Target, a phosphoesterase from Syntrophomonadaceae (possibly one domain of it): MIIGVLADTHGHTEGVLRQLRQQKIDCLLFAGDFYNDGQKISGSLKIKHHSVLGNCDRNFKGAKTEEFIEILGHKFYLTHGHQWGVKKGVNRLYYRALELGADAVVYGHTHVPHLKQEGDIWMINPGSPTRPRFGSPGTYGLIEVEQGVLKPRLIGI

Starting design, a 63-residue minibinder: GYDYAYHYAASVLEDVGDDYGLDFNDKIIDRIVDKLGEKKNKEMFEKKMKPEEVYEKYKKYFQ

The site lay mostly in target loops, where H10, G11, H12, F34 and C56 offered packing surfaces and R58, R131 and R133 supplied positive charge. Target helices added N36, D37 and K87. The binder presented mainly its first helix, with further contacts from the second and third helices and from loops. All structures and binding effects described here were computed, not measured.

## Candidate 1: H7P

Binder H7, in the first helix, lay against target F34, D57 and R58 and hydrogen-bonded to the C56 backbone. Adding H7P was predicted to make binding tighter, and this candidate became the parent sequence. P7 kept only the F34 contact. Its compact, nonpolar ring may have suited that aromatic surface, although the contacts alone did not explain the gain.

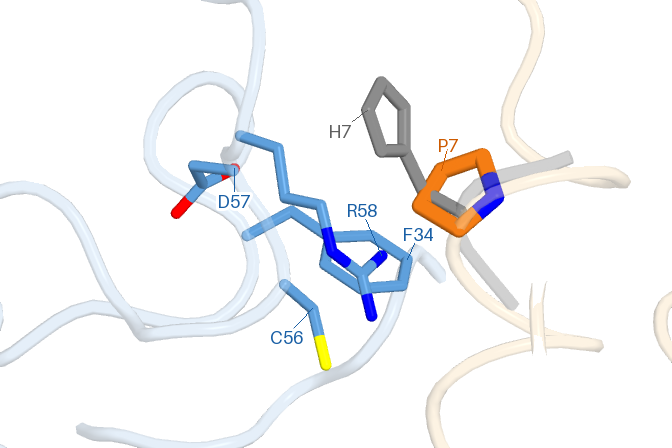
H7P beside target F34, C56, D57 and R58, with the old side chain in gray, the new one in orange and target residues in blue. Only one of the repeated predictions is pictured each time, with dashes for its possible hydrogen bonds; the text follows the consensus of the predictions, so the two can differ.

## Candidate 2: E14R

Binder E14, in the first helix, hydrogen-bonded to target N55 and formed a salt bridge with K87. Once E14R was made, the modelled interaction was roughly preserved, and the parent sequence stayed. R14 lost those contacts and brought a like charge near target R58, suggesting that the glutamate was dispensable.

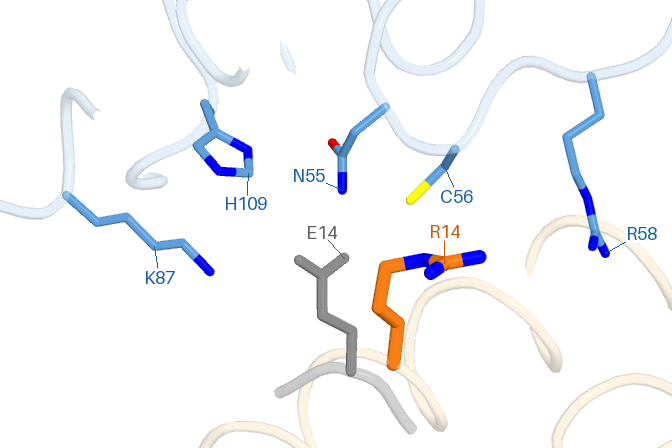
E14R with target N55, R58 and K87.

## Candidate 3: S11F

Binder S11, midway along the first helix, touched target C56 and hydrogen-bonded to H10 and R131. Given S11F, the model expected greatly diminished binding, and the change was dropped. F11 met target H10, F34, H111 and R131 without the serine's hydrogen bonds, while binder Y8 lost target H10. A bulky ring probably could not replace a small hydroxyl group in this polar spot.

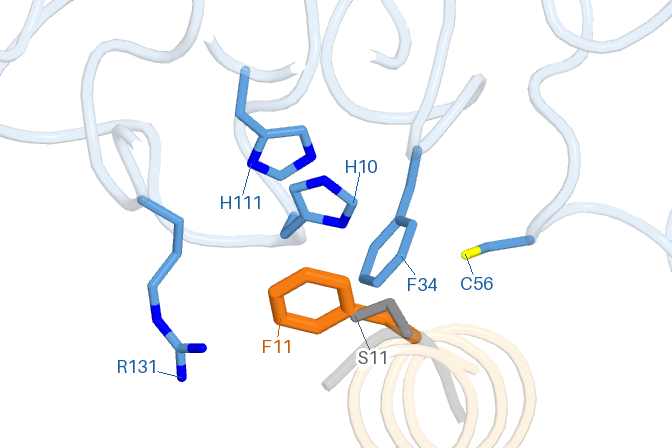
S11F with target H10, F34, C56, H111 and R131.

## Candidate 4: N25D/D26E/K48R

Binder D26, in the second helix, paired with target R58. Of the binder's loop residues, K48 rested against target H12 and N25 had no lasting contact. Adding these changes made little difference to predicted binding, so the parent sequence stayed. E26 kept the salt bridge and R48 gained a hydrogen bond to target H12, but binder Y2 and Y4 lost target N36, perhaps offsetting that gain.

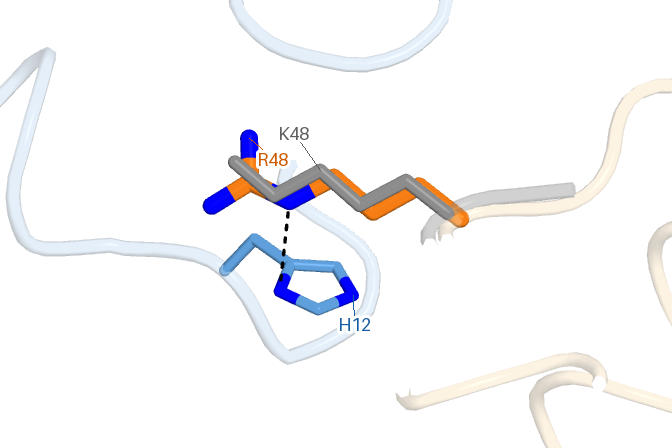
K48R with target H12.

## Candidate 5: Y8E/S11G/E14V

In the binder's first helix, Y8 lay against target H10, H12 and F34, S11 bonded to H10 and R131, and E14 to N55 and K87. Once all three were changed, the predicted interaction was severely undermined, and the candidate was discarded. No reliable placement emerged. Removing an aromatic ring and neighbouring polar groups together probably stripped the centre of the interface.

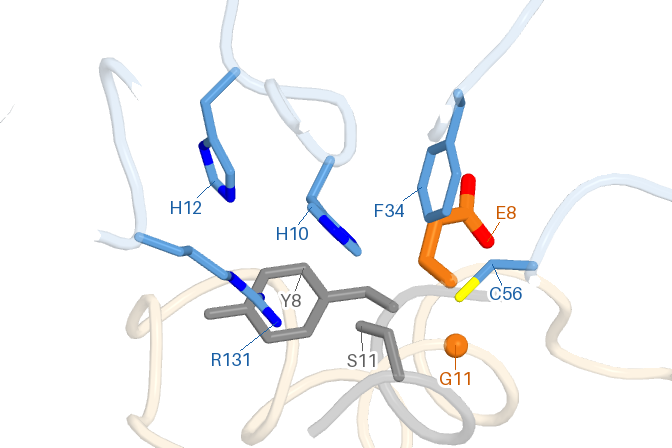
Y8E and S11G with target H10, H12, F34, C56 and R131.

## Candidate 6: D26E/M44L/K48G

Binder D26 paired with target R58 and binder K48 touched target H12, while M44, in the third helix, made no persistent contact. Given these changes, the model expected diminished binding, and they were not kept. E26 held the salt bridge and L44 stayed clear of the target. G48 had no side chain to reach target H12, a plausible but unisolated cause.

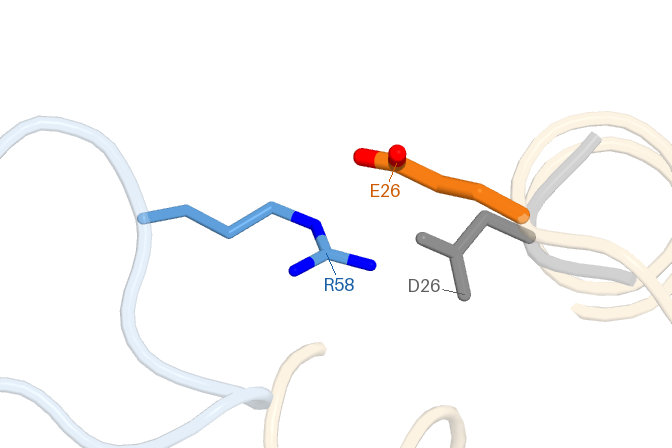
D26E with target R58.

## Candidate 7: Y8F/D15L/D19N

Along the binder's first helix, Y8 touched target H10, H12 and F34, D15 formed salt bridges with R131 and R133, and D19 paired with R133. Adding these changes weakened predicted binding, so the parent sequence stayed. F8 retained only F34, L15 merely grazed R133, and N19 made no lasting contact. Binder S11 also lost target R131 and C56. Neutral side chains probably suited the arginines poorly, though the missing tyrosine hydroxyl may also have mattered.

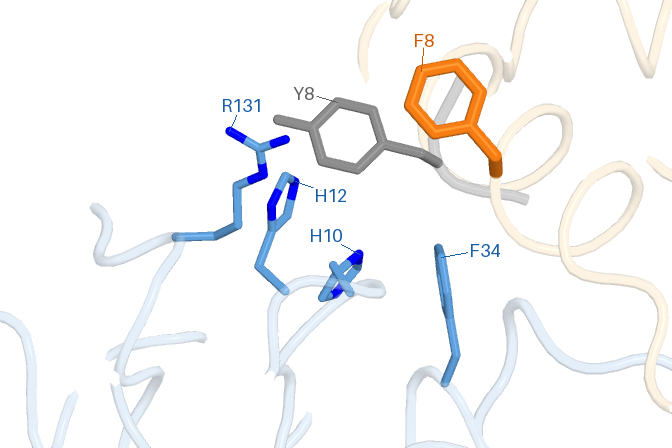
Y8F with target H10, H12, F34 and R131.

## Candidate 8: S11Q/E14T/D15Q

Binder S11 bonded to target H10 and R131, binder E14 to N55 and K87, and binder D15 to R131 and R133. Once these changes were made, the modelled interaction was badly undermined, and they were dropped. The binder could not be positioned with confidence. Polarity alone seemed insufficient: glutamine may have been too long at position 11, and it lacked the charge at 15.

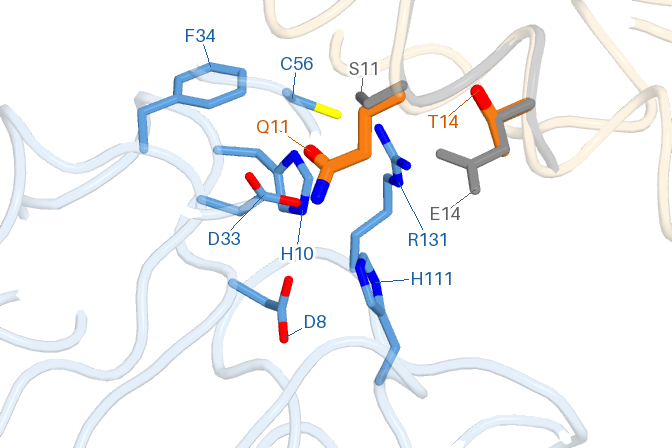
S11Q and E14T, laid onto the parent sequence's pose, with target H10, F34, C56 and R131.

## Candidate 9: K39E/N41R/K48R

Binder K39 and N41, in the third helix, had no stable target contacts, and K48 lay against target H12. Given these changes, the model expected improved binding, and this candidate became the parent sequence. R48 added a hydrogen bond to target H12, while E39 and R41 stayed off the interface. The guanidinium group may have helped, but K48R had also appeared in candidate 4 without a net gain, so the credit could not be assigned.

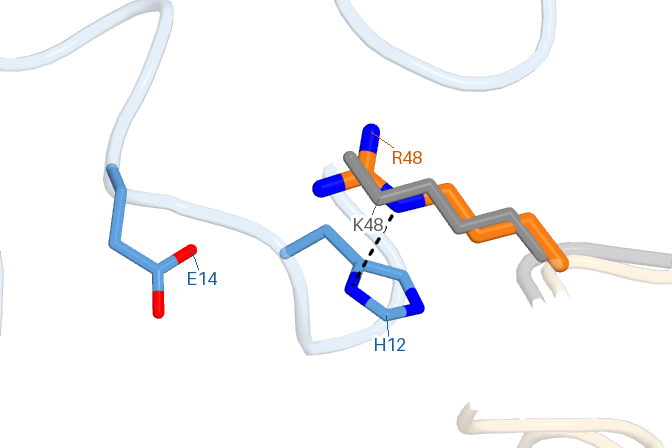
K48R with target H12 and E14.

## Candidate 10: D19E/D26E/R48G

Binder D19 and D26 paired with target R133 and R58, respectively, and binder R48 bonded to target H12. Adding these changes was predicted to make binding weaker, and they were not kept. The binder shifted: E19 and G48 had no lasting contacts, and E26 only brushed target N55 and H82. Keeping the charges did not keep the salt bridges, possibly because the hold on target H12 had loosened.

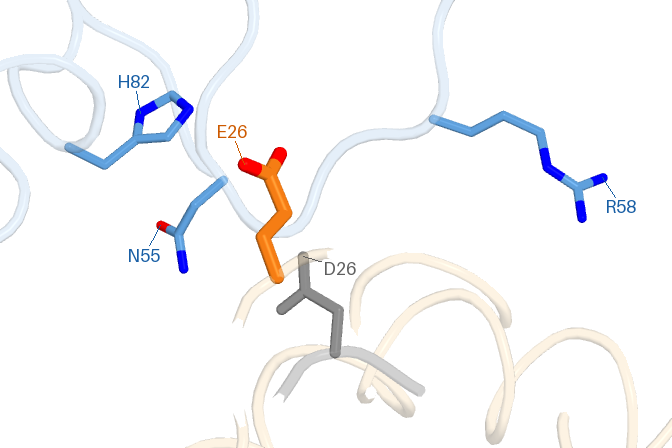
D26E with target N55, R58 and H82.

## Candidate 11: A10V/E14D/R48D

Binder A10, in the first helix, grazed target C56 and R58, while binder E14 engaged N55 and K87 and binder R48 bonded to H12. Once these changes were made, the predicted interaction was strongly undermined, and the parent sequence stayed. V10 made fuller contact with C56 and R58, D14 kept only K87, and D48 scarcely reached H12 and R131. Binder Y8 lost target H10. The short acid at 48 or crowding by valine may have been responsible.

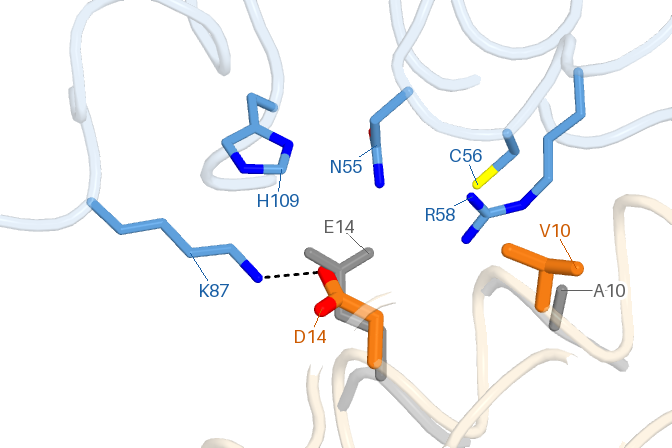
E14D and A10V with target N55, C56, R58 and K87.

## Candidate 12: Y8H/E14Y/F45Y

Binder Y8 touched target H10, H12, F34 and R131, and binder E14 engaged N55 and K87. Binder F45, in the third helix, covered target G11 and H12, its backbone bonding to H12. Given these changes, the model expected much diminished binding, and they were discarded. Y45 added a hydrogen bond to the G11 backbone and Y14 reached C56 and R58, but H8 retained only F34. The new contacts may not have compensated for the smaller ring at 8.

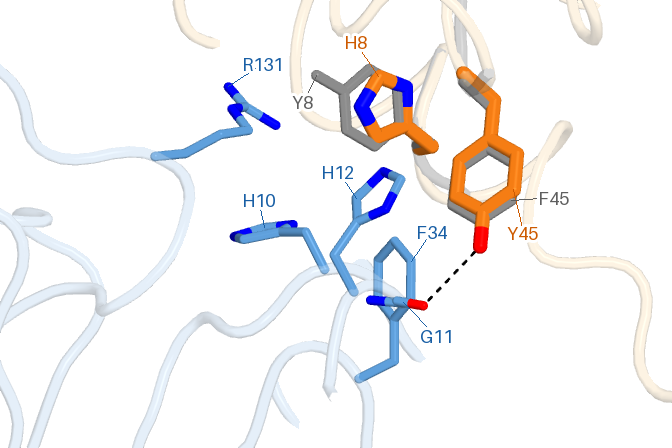
F45Y and Y8H with target H10, G11, H12, F34 and R131.

## Candidate 13: V12S

Binder V12, in the first helix, made only glancing contact with target R131. Adding V12S made predicted binding far weaker, and the change was dropped. No dependable pose was obtained. So marginal a contact did not explain the loss; valine may instead have supported the binder's own hydrophobic packing.

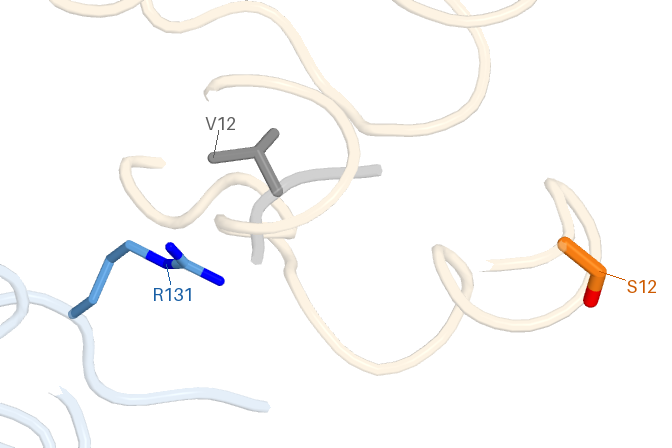
V12S, laid onto the parent sequence's pose, with target R131.

## Candidate 14: M44I

Binder M44, in the third helix, had no persistent target contact. Once M44I was made, the modelled interaction was about the same as in the parent sequence, which was retained. I44 also stayed clear of the target, consistent with a tolerated hydrophobic exchange outside the interface.

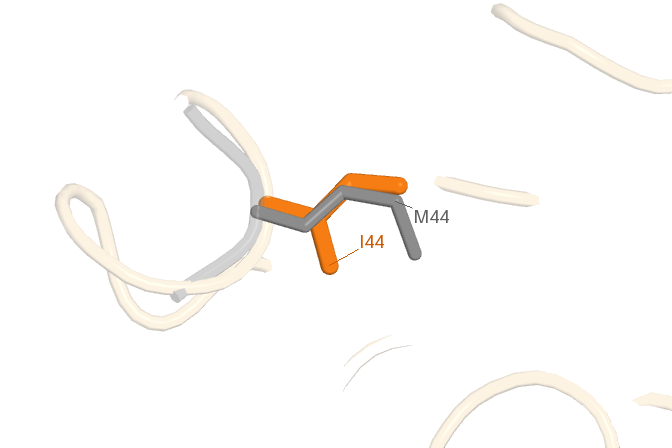
M44I, with no target residue near enough to be drawn.

## Candidate 15: A5P/N25D/D26E

Binder A5, early in the first helix, and loop residue N25 made no lasting contacts, while D26 paired with target R58. Given these changes, the model expected improved binding, and this candidate became the parent sequence. P5 and D25 stayed off the target, and E26 lay along R58 while keeping the salt bridge. Binder Y2 gained target F34, N36 and D57. Proline may have helped orient the N-terminus, but no change was isolated, and D26E had accompanied neutral and poorer outcomes before.

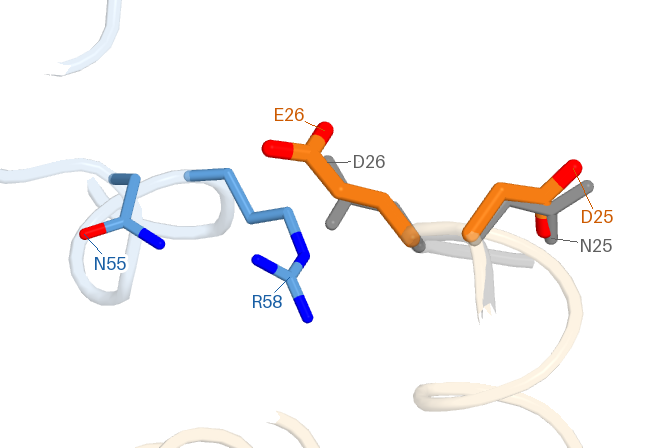
D26E and N25D with target N55 and R58.

## Candidate 16: S11V/E26Q/F45N

Binder S11 bonded to target H10 and R131, binder E26 paired with R58, and binder F45 covered G11 and H12. Adding these changes was predicted to make binding far weaker, so the parent sequence stayed. The model found no reliable arrangement. Losing a hydroxyl, a charge and an aromatic ring probably weakened separate parts of the interface at once.

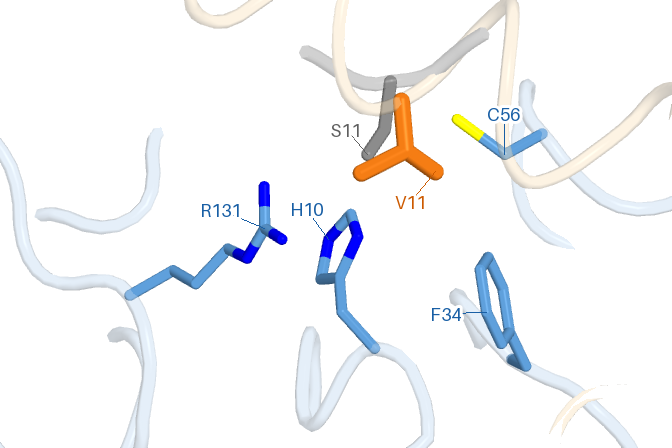
S11V with target H10, F34, C56 and R131.

## Candidate 17: Y2R/F45L/R48E

Binder Y2, in the N-terminal loop, lay against target F34, N36 and F60 and hydrogen-bonded to D57. Binder F45 covered target G11 and H12, which R48 also held. Once these changes were made, the predicted interaction was severely undermined, and they were discarded. The binder's position was uncertain, plausibly because aromatic packing was lost on opposite sides of the site and the charge at 48 was reversed.

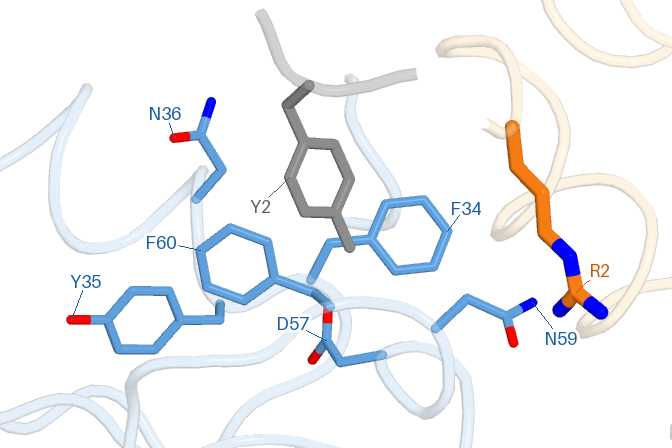
Y2R, laid onto the parent sequence's pose, with target F34, N36, D57 and F60.

## Candidate 18: Y4Q/D19I/R48Q

Binder Y4, early in the first helix, touched target G11, F34 and N36 and hydrogen-bonded to N36 and D37. Binder D19 paired with target R133, and binder R48 bonded to target H12. Given these changes, the model expected greatly diminished binding, and they were not kept. None of the new residues held a target contact, and binder Y8 lost target H10, F34 and R131. The replaced side chains had probably kept the helix seated together.

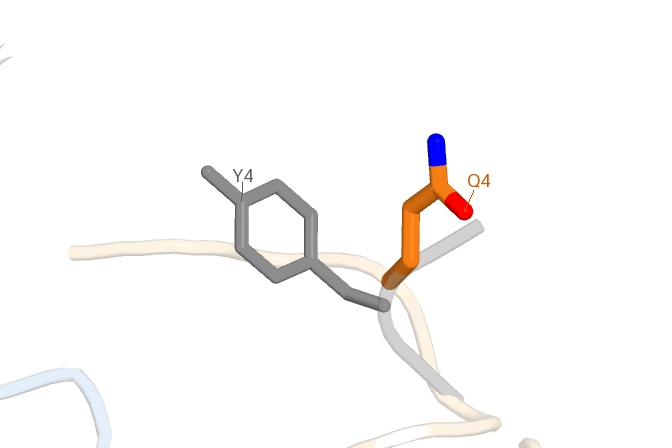
Y4Q, with the old binder laid onto the new pose and no target residue near enough to be drawn.

## The resulting design

Candidate 15 was the best overall and carried A5P/H7P/N25D/D26E/K39E/N41R/K48R. Its predicted binding was far better than that of the starting design, and its interface was modelled with confidence.

Final sequence: GYDYPYPYAASVLEDVGDDYGLDFDEKIIDRIVDKLGEEKRKEMFEKRMKPEEVYEKYKKYFQ

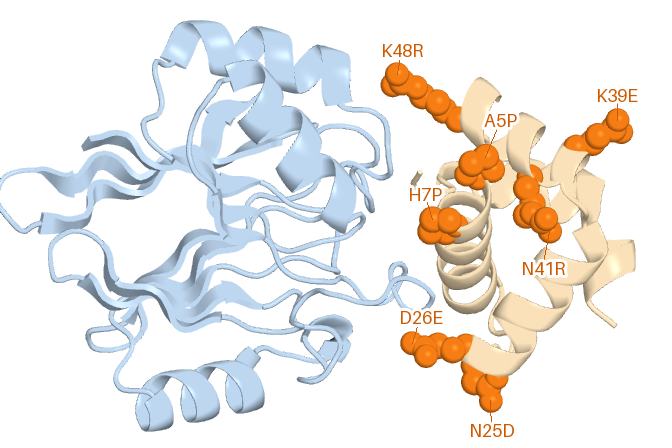
The whole final complex, with the target in pale blue, the binder in pale orange and side chains that differ from the start as orange spheres.

## What the predictions favored

The predictions favored a first helix with small residues at its centre: binder P7 against target F34 and C56, and binder S11 bonding to target H10 and R131. Valine at binder position 12 also mattered despite its minimal contact. Each of these positions was tested by a single change.

Evidence for the other contacts came from combined changes and was less certain. It favored tyrosines at binder positions 2, 4 and 8 around target F34, with binder F45 and a long basic residue at 48 beside target H12. The target's arginines appeared to want acids, with binder D15 and D19 facing R131 and R133, and binder E26 and D30 (never varied) facing R58. Binder positions 14 and 44 tolerated arginine and isoleucine, respectively.

The predictions argued against enlarging binder S11 or removing its hydroxyl, putting serine at 12, replacing the interface tyrosines, neutralizing the acids that faced arginines, and placing glycine, glutamine or an acid at 48.